The chemical problem at this site was how to hold a surface that offered backbone as much as side chains. The target, a small secreted protein from the Colletotrichum orchidearum species complex, presented short strands dotted with glycine, alanine and a few larger residues, bordered by loops. The binder was a 73-residue minibinder. All structures and outcomes here were computed, and no experiment backs the statements about binding.

Target sequence: MHFTTLLPFLLTTASALKVAYYYDGGCKDHAVTPPNAPTKGTCYNYQWTNSNSAKITQCNPKAKRCGCAFYPEANCKGSAWLAHTDPGAANCASNWGHGFQSFACTEVY

Starting binder: MNIELAGKKFEKAEDFWNFVRENFPSYKEAAKNVEKQAKEQGLSPEEGAELFYAMLPGQDGFKEEEEKLKKAA

The two are predicted to dock like this:
Amino acid sequence: MHFTTLLPFLLTTASALKVAYYYDGGCKDHAVTPPNAPTKGTCYNYQWTNSNSAKITQCNPKAKRCGCAFYPEANCKGSAWLAHTDPGAANCASNWGHGFQSFACTEVY
Amino acid sequence: MNIELAGKKFEKAEDFWNFVRENFPSYKEAAKNVEKQAKEQGLSPEEGAELFYAMLPGQDGFKEEEEKLKKAA
Repeated sequence: MHFTTLLPFLLTTASALKVAYYYDGGCKDHAVTPPNAPTKGTCYNYQWTNSNSAKITQCNPKAKRCGCAFYPEANCKGSAWLAHTDPGAANCASNWGHGFQSFACTEVY
Repeated sequence: MNIELAGKKFEKAEDFWNFVRENFPSYKEAAKNVEKQAKEQGLSPEEGAELFYAMLPGQDGFKEEEEKLKKAA
């Protein structure tokens, strides 16, 4: 008697905005990838000791661009540093000595 | 440019940035920084404004400040 087990087809929606924090000021020395980064401007509190820059490492390929404001204060308050994914953009927010404690990101379609 | 904030439509990016700095004190520094950085990073003034606007809906206290401005109008 033979049973063929069909593996379920898992369909995952491509909504994987990803950012990374870096130890240097130029987004080269990877420190951490915050999990489950939200979009639509939802503020995400995430701090990493000794980080000094941040960038967008994954943007939904259907989006026209992704953008993030990174804040050295929690709750997306005060000064902000911008990264975005347009061709030719630096895509690196740099804040030597203070790093970031929060960020808010969006996808533009 | 299709920005509507606190019941006001903005056709020029400069007017949007000035409005945010003048009327949303919690976002004054962020608006100042992001406007400058968007220009330096090659976004048009309109693209920078639209990007920053799209990040506002999720900010703590933004809706409360917008409601106060609508009532004052």

Initially, the binder's second helix ran along the target from Gly78 to His84, while its third helix covered target Arg65, Gly67 to Ala69, and Thr106. Each design was made from, and compared with, the best so far, called the parent sequence. All swaps were in the binder.

## Design 1

The swaps were Lys8Arg, Ser26Gln and Met55Ile. Lys8 had no steady target contact, Ser26 grazed target Gly78, and Met55 rested on target Cys68, Ala69 and Thr106. Next to the parent sequence, this variant was predicted to bind far worse. It had no reliable placement on the target, so contacts could not explain the loss.

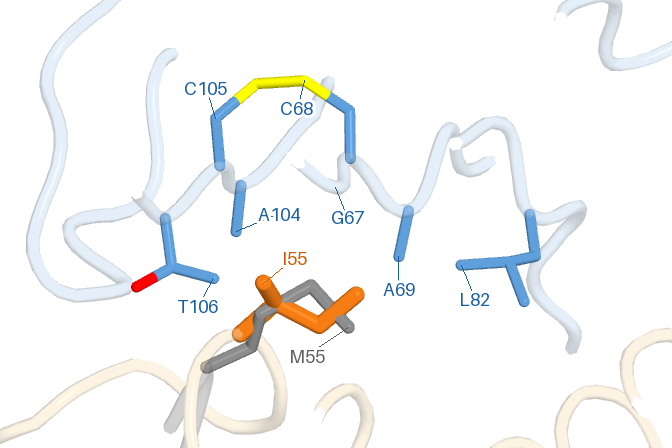
Met55Ile near target Cys68, Ala69 and Thr106, with the old side chain gray, the new one orange and target residues blue. Only one of the repeated predictions is pictured each time, with dashes for its possible hydrogen bonds; some don't hold up in repeat predictions, and the text doesn't count them.

## Design 2

Met55Ile came with Gly61Ala, in the fourth helix, where glycine had no lasting target contact. Predicted binding deteriorated versus the parent sequence. Ile55 kept methionine's partners and added target Ala104, and Ala61 stayed off the interface. Binder Leu51 gained target Leu82, but binder Gln41 and Glu47 lost packing against target Leu82 and Arg65, respectively. Those losses may have outweighed the gains.

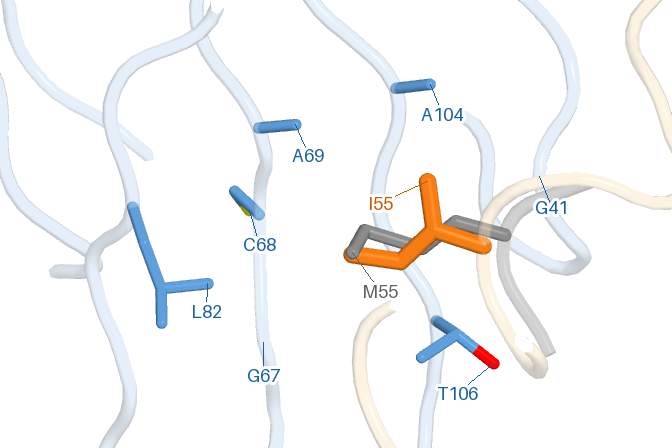
Met55Ile beside target Cys68, Ala69, Ala104 and Thr106.

## Design 3

Leu51Phe and Met55Leu altered the third helix, where Leu51 lay against target Gly67 and Met55 against target Cys68, Ala69 and Thr106. The computed verdict was destabilizing for binding. Phe51 additionally reached target Cys68 and Leu82, while Leu55 shifted to target Ala104, Cys105 and Thr106. Binder Glu47 lost its packing with target Arg65, suggesting that the reshaped helix face sat less well.

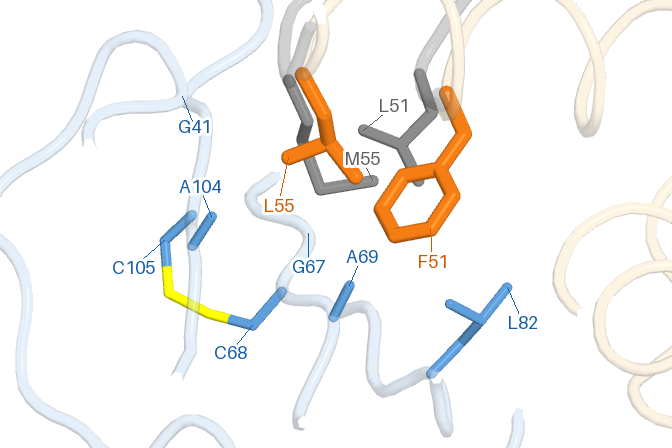
Met55Leu and Leu51Phe near target Gly67, Cys68, Leu82 and Ala104.

## Design 4

Leu43Arg replaced a loop residue resting on target His84, and Gly58Asn a third-helix residue that skimmed target Lys40 to Cys43. Versus the parent sequence, the variant was predicted to be a much weaker binder. No dependable complex emerged. A positive charge near target Arg65, or a side chain where glycine had left room, could have been responsible.

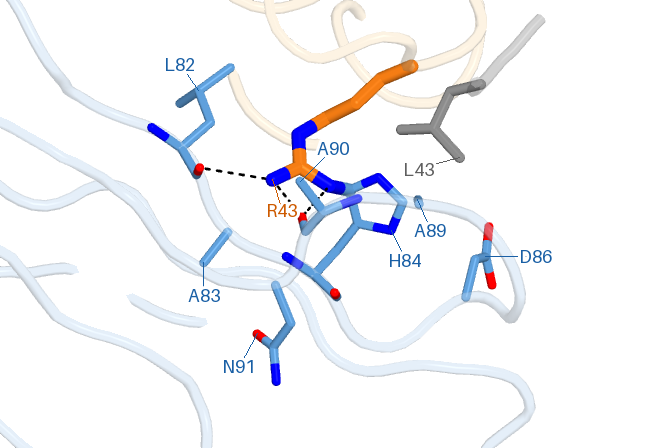
Leu43Arg near target His84 and Asp86.

## Design 5

Arg21Lys in the first helix accompanied Tyr27Pro in the second; neither old residue made steady contact with the target. Next to the parent sequence, the variant was predicted to bind better, and both swaps were carried forward.

The new residues also stayed off the interface. Elsewhere, binder Ala30, Val34 and Met55 gained target Ser79, Ala80 and Ala104, respectively, although binder Gln37 lost its hydrogen bond to the target Ala80 backbone. Proline often suits the first turn of a helix and may have settled this one, but its effect was not separated from that of Lys21.

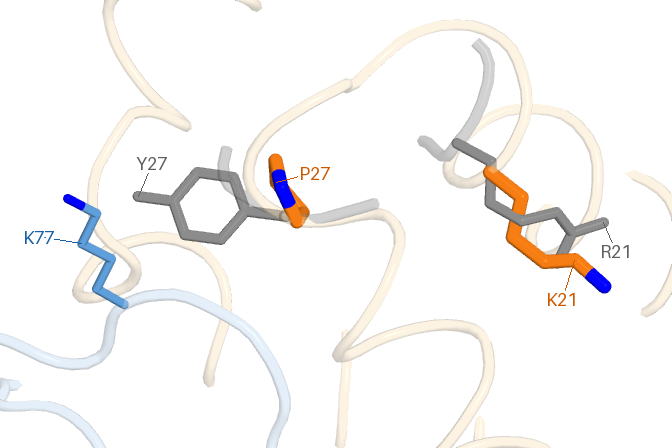
Tyr27Pro and Arg21Lys, with target Lys77.

## Design 6

Ser26Gln and Met55Ile were tried on the new parent sequence, where Ser26 had no steady partner and Met55 touched target Cys68, Ala69, Ala104 and Thr106. Modelled binding deteriorated. Gln26 only brushed target Lys77, and Ile55 traded target Cys68 and Ala69 for Gly41 and Cys105. Binder Gln37 regained its bond to the target Ala80 backbone, while binder Ala30 lost target Ser79. The displaced isoleucine suggested a poorer seating.

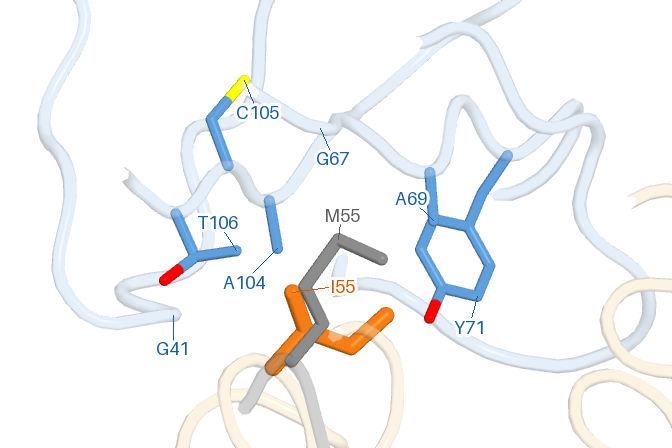
Met55Ile near target Gly41, Ala104, Cys105 and Thr106.

## Design 7

Met55Ile was paired with Pro57Ser in the third helix. Met55 had the same four partners, and Pro57 lightly touched target Gly41. The computed verdict was stabilizing for binding, and both swaps entered the parent sequence.

Ile55 retained all four partners, and Ser57 grazed target Lys40. Binder Glu29 gained target Gly78, but binder Ala30 lost target Ser79, Gln59 lost target Tyr71, and Gly58 lost a backbone hydrogen bond to target Gly41. The contacts alone did not explain the gain. Since isoleucine had appeared in three weaker designs, its fit seemed to depend on context, perhaps on the helix relaxing without proline.

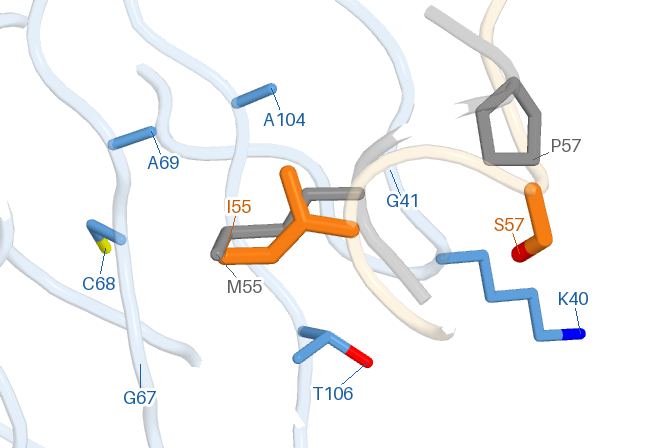
Met55Ile and Pro57Ser near target Lys40, Gly41, Ala69 and Thr106.

## Design 8

Ser26Gln and Pro45Ala changed residues near the starts of the second and third helices, both without steady target contacts. The variant was predicted to be about as good a binder as the parent sequence, which was retained. Gln26 hydrogen-bonded to the backbone of target Cys76, while Ala45 found no partner. A bond at an exposed edge competes with water and may have added little.

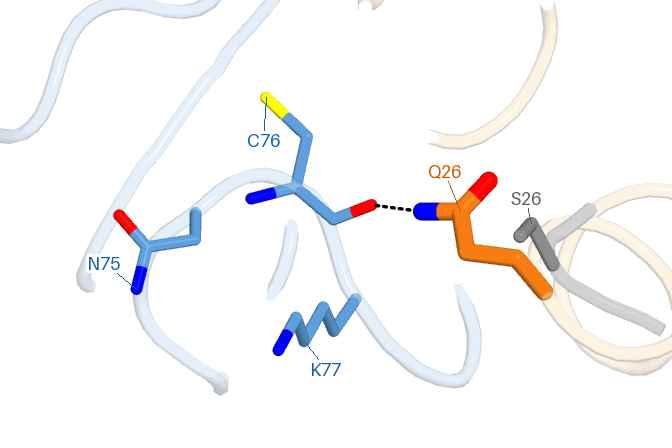
Ser26Gln beside target Asn75, Cys76 and Lys77.

## Design 9

Ser26Gln and Pro45Ala returned with Gly61Ala, all at positions lacking steady target contacts. Next to the parent sequence, this variant was predicted to bind better, and all three swaps were kept.

Gln26 again bonded to the target Cys76 backbone, and neither alanine engaged the target. Only Ala61 distinguished this design from the previous one, so it appeared to supply the gain, plausibly because alanine favors a helix more than glycine does. It had not been enough in design 2, so the benefit may have depended on the surrounding sequence.

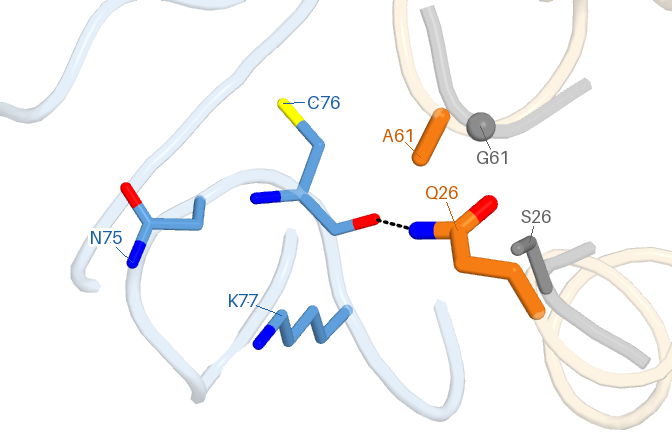
Ser26Gln and Gly61Ala, with target Asn75, Cys76 and Lys77.

## Design 10

Gln26Ile, Ala30Pro and Ala38Ser all lay in the second helix. Gln26 bonded to the target Cys76 backbone, Ala30 met target Ser79 and formed a backbone hydrogen bond with target Gly78, and Ala38 brushed target Leu82. Predicted binding deteriorated versus the parent sequence.

Ile26 lost contact, Ser38 still brushed target Leu82, and binder Glu29 left target Gly78. Pro30 touched target Tyr71 and Gly78 to Ala80 but lacked the backbone bond. Proline has no amide hydrogen to donate, making it a likely contributor to the loss.

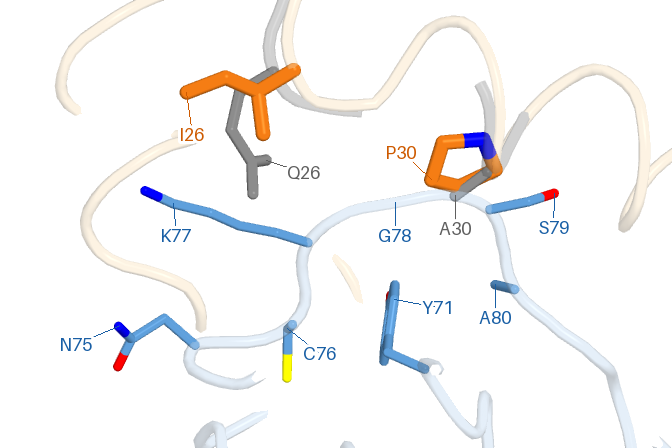
Ala30Pro and Gln26Ile near target Tyr71, Cys76, Gly78 and Ser79.

## Design 11

Lys8Arg and Val20Ile changed residues off the interface, while Gln26Leu removed the amide bonded to target Cys76. The computed verdict was roughly neutral for binding, and the parent sequence stood. Arg8 and Ile20 made no steady contacts, Leu26 leaned on target Lys77, and binder Glu29 lost target Ser79. The hydrogen bond at position 26 seemed replaceable, perhaps by nonpolar contact with the lysine's chain.

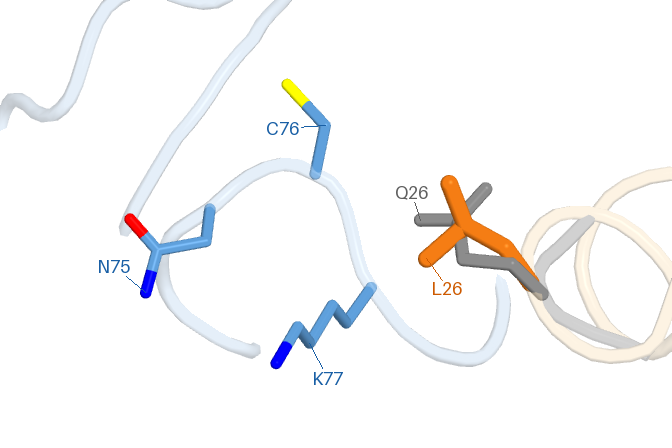
Gln26Leu beside target Cys76 and Lys77.

## Design 12

Gln37Met replaced a residue that lay against target Trp81 and bonded to the target Leu82 backbone. Ile55Gln replaced the side chain covering target Cys68, Ala69, Ala104 and Thr106. Versus the parent sequence, the variant was expected to be a far weaker binder. Its position on the target was uncertain. Removing a hydrogen-bonding amide and putting another on a largely nonpolar patch could each have been costly.

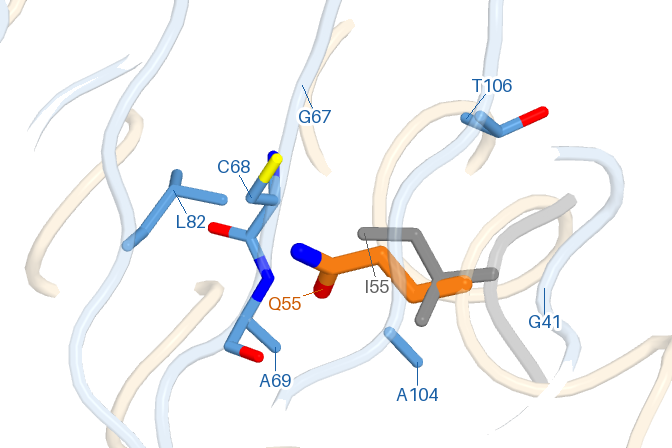
Ile55Gln, laid onto the earlier design's pose, near target Cys68, Ala69, Ala104 and Thr106.

## Design 13

Gln41Met came with Gln59Leu. Gln41 both touched and hydrogen-bonded to target Leu82 and His84, while the loop residue Gln59 skimmed target Gly41, Tyr71, Cys76 and Ala104. Next to the parent sequence, the variant was predicted to bind far worse.

Met41 preserved the packing but none of the hydrogen bonds. Leu59 settled against target Cys43 and Cys76, and binder Glu47 lost packing with target Arg65. The missing polar network was the likeliest cause, though it was not tested alone.

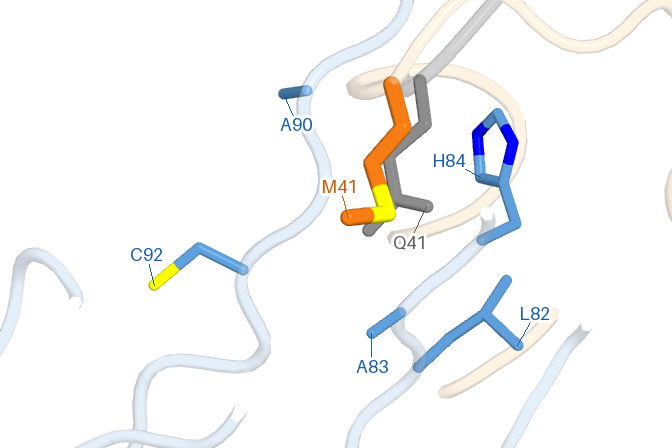
Gln41Met beside target Leu82 and His84.

## Design 14

The swaps were Gln37Trp, Ala54Asn and Gln59Met. Gln37 engaged target Trp81 and Leu82, Ala54 rested on target Thr106, and Gln59 made only glancing contacts. Modelled binding deteriorated sharply versus the parent sequence.

Trp37 kept the bond to the target Leu82 backbone and spread to target Ala93 and Ser94. Asn54 stayed on target Thr106, Met59 met target Cys76, and binder Asn33 gained target Trp81. However, binder Leu43 and Glu47 both lost packing with target Arg65, so the added bulk may have tilted the binder.

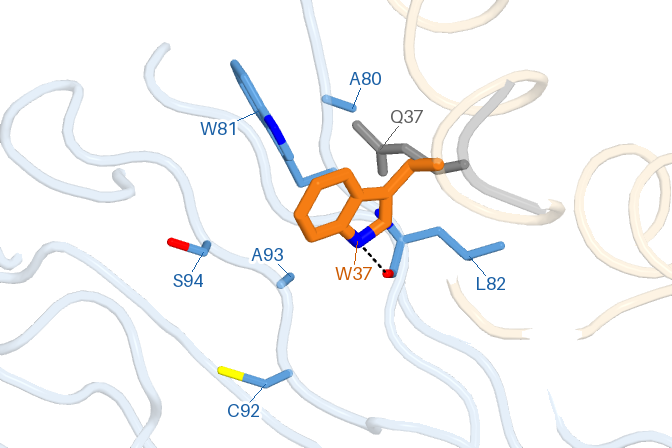
Gln37Trp near target Trp81, Leu82, Ala93 and Ser94.

## Design 15

Gln37Trp was combined with Ala54Asp, again altering the contacts with target Trp81, Leu82 and Thr106. The computed verdict was strongly destabilizing for binding.

Trp37 kept the backbone bond and reached target Ala93, and Asp54 hydrogen-bonded to target Thr106. Yet binder Gln41 lost its bond to target Leu82 and its packing with target His84, and binder Glu29 lost target Ser79. Both tryptophan designs also put a larger, polar residue at position 54, so either change might have disturbed the fit.

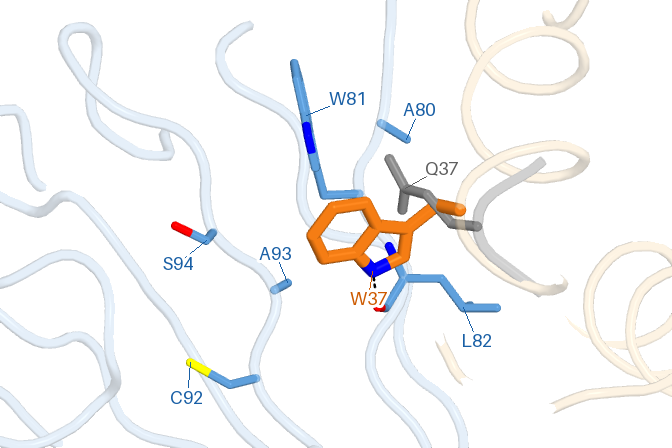
Gln37Trp near target Trp81, Leu82 and Ala93.

## Design 16

Gln37Lys, Ile55Met and Gln59His changed, respectively, the partner of target Trp81 and Leu82, the cover of the patch around target Ala69, and the lightly engaged loop residue. Versus the parent sequence, the variant was predicted to be a much weaker binder. No trustworthy arrangement was found. Methionine had served at position 55 earlier, so suspicion fell more on Lys37 or His59.

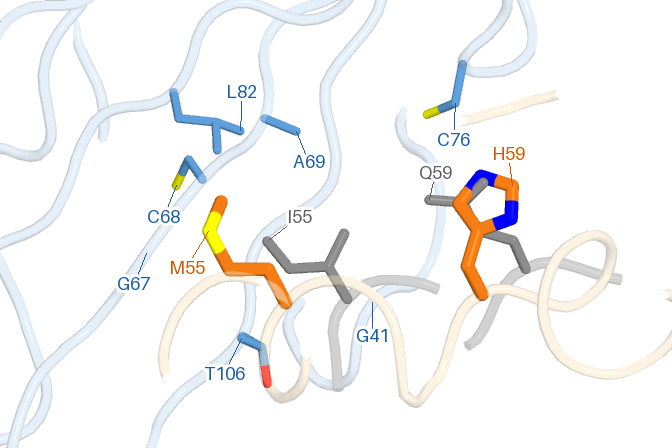
Ile55Met and Gln59His near target Gly41, Ala69, Cys76 and Thr106.

## What the predictions favored

Design 9 was the best overall, with a confidently modelled interface and far better predicted binding than the start. It carried Arg21Lys, Ser26Gln, Tyr27Pro, Pro45Ala, Met55Ile, Pro57Ser and Gly61Ala.

Final binder: MNIELAGKKFEKAEDFWNFVKENFPQPKEAAKNVEKQAKEQGLSAEEGAELFYAILSGQDAFKEEEEKLKKAA

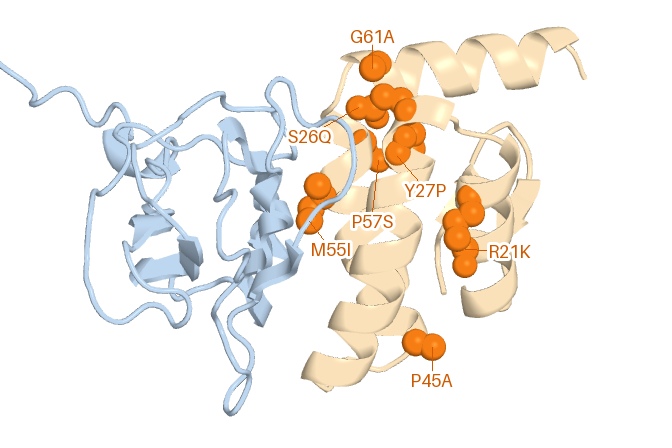
The final complex, with the target pale blue, the binder pale orange and side chains that differ from the start as orange spheres.

The predictions favored a second helix that satisfied the target's exposed backbone: binder Ala30 bonding to target Gly78, Asn33 to target Ala80, and Gln37 and Gln41 to target Leu82, with Gln41 also holding target His84. Nonpolar side chains of modest size supplied the packing, with binder Val34 on target Ala80 and Leu82, Leu43 on target Arg65 and His84, Leu51 on target Gly67, Ala54 on target Thr106, and Ile55 on the patch around target Ala69. Binder Glu47 added a salt bridge to target Arg65. Position 26 accepted glutamine or leucine.

The gains came with swaps mostly outside these central contacts, including some that plausibly steadied the helices. Although these were always changed in combination, the predictions argued against replacing binder Gln37 or Gln41, or placing proline at 30, arginine at 43, an aromatic ring at 51, polar groups at 54 or 55, or asparagine at 58. Extra contact was not favored when it came at the expense of the existing hydrogen bonds or the packing around target Arg65.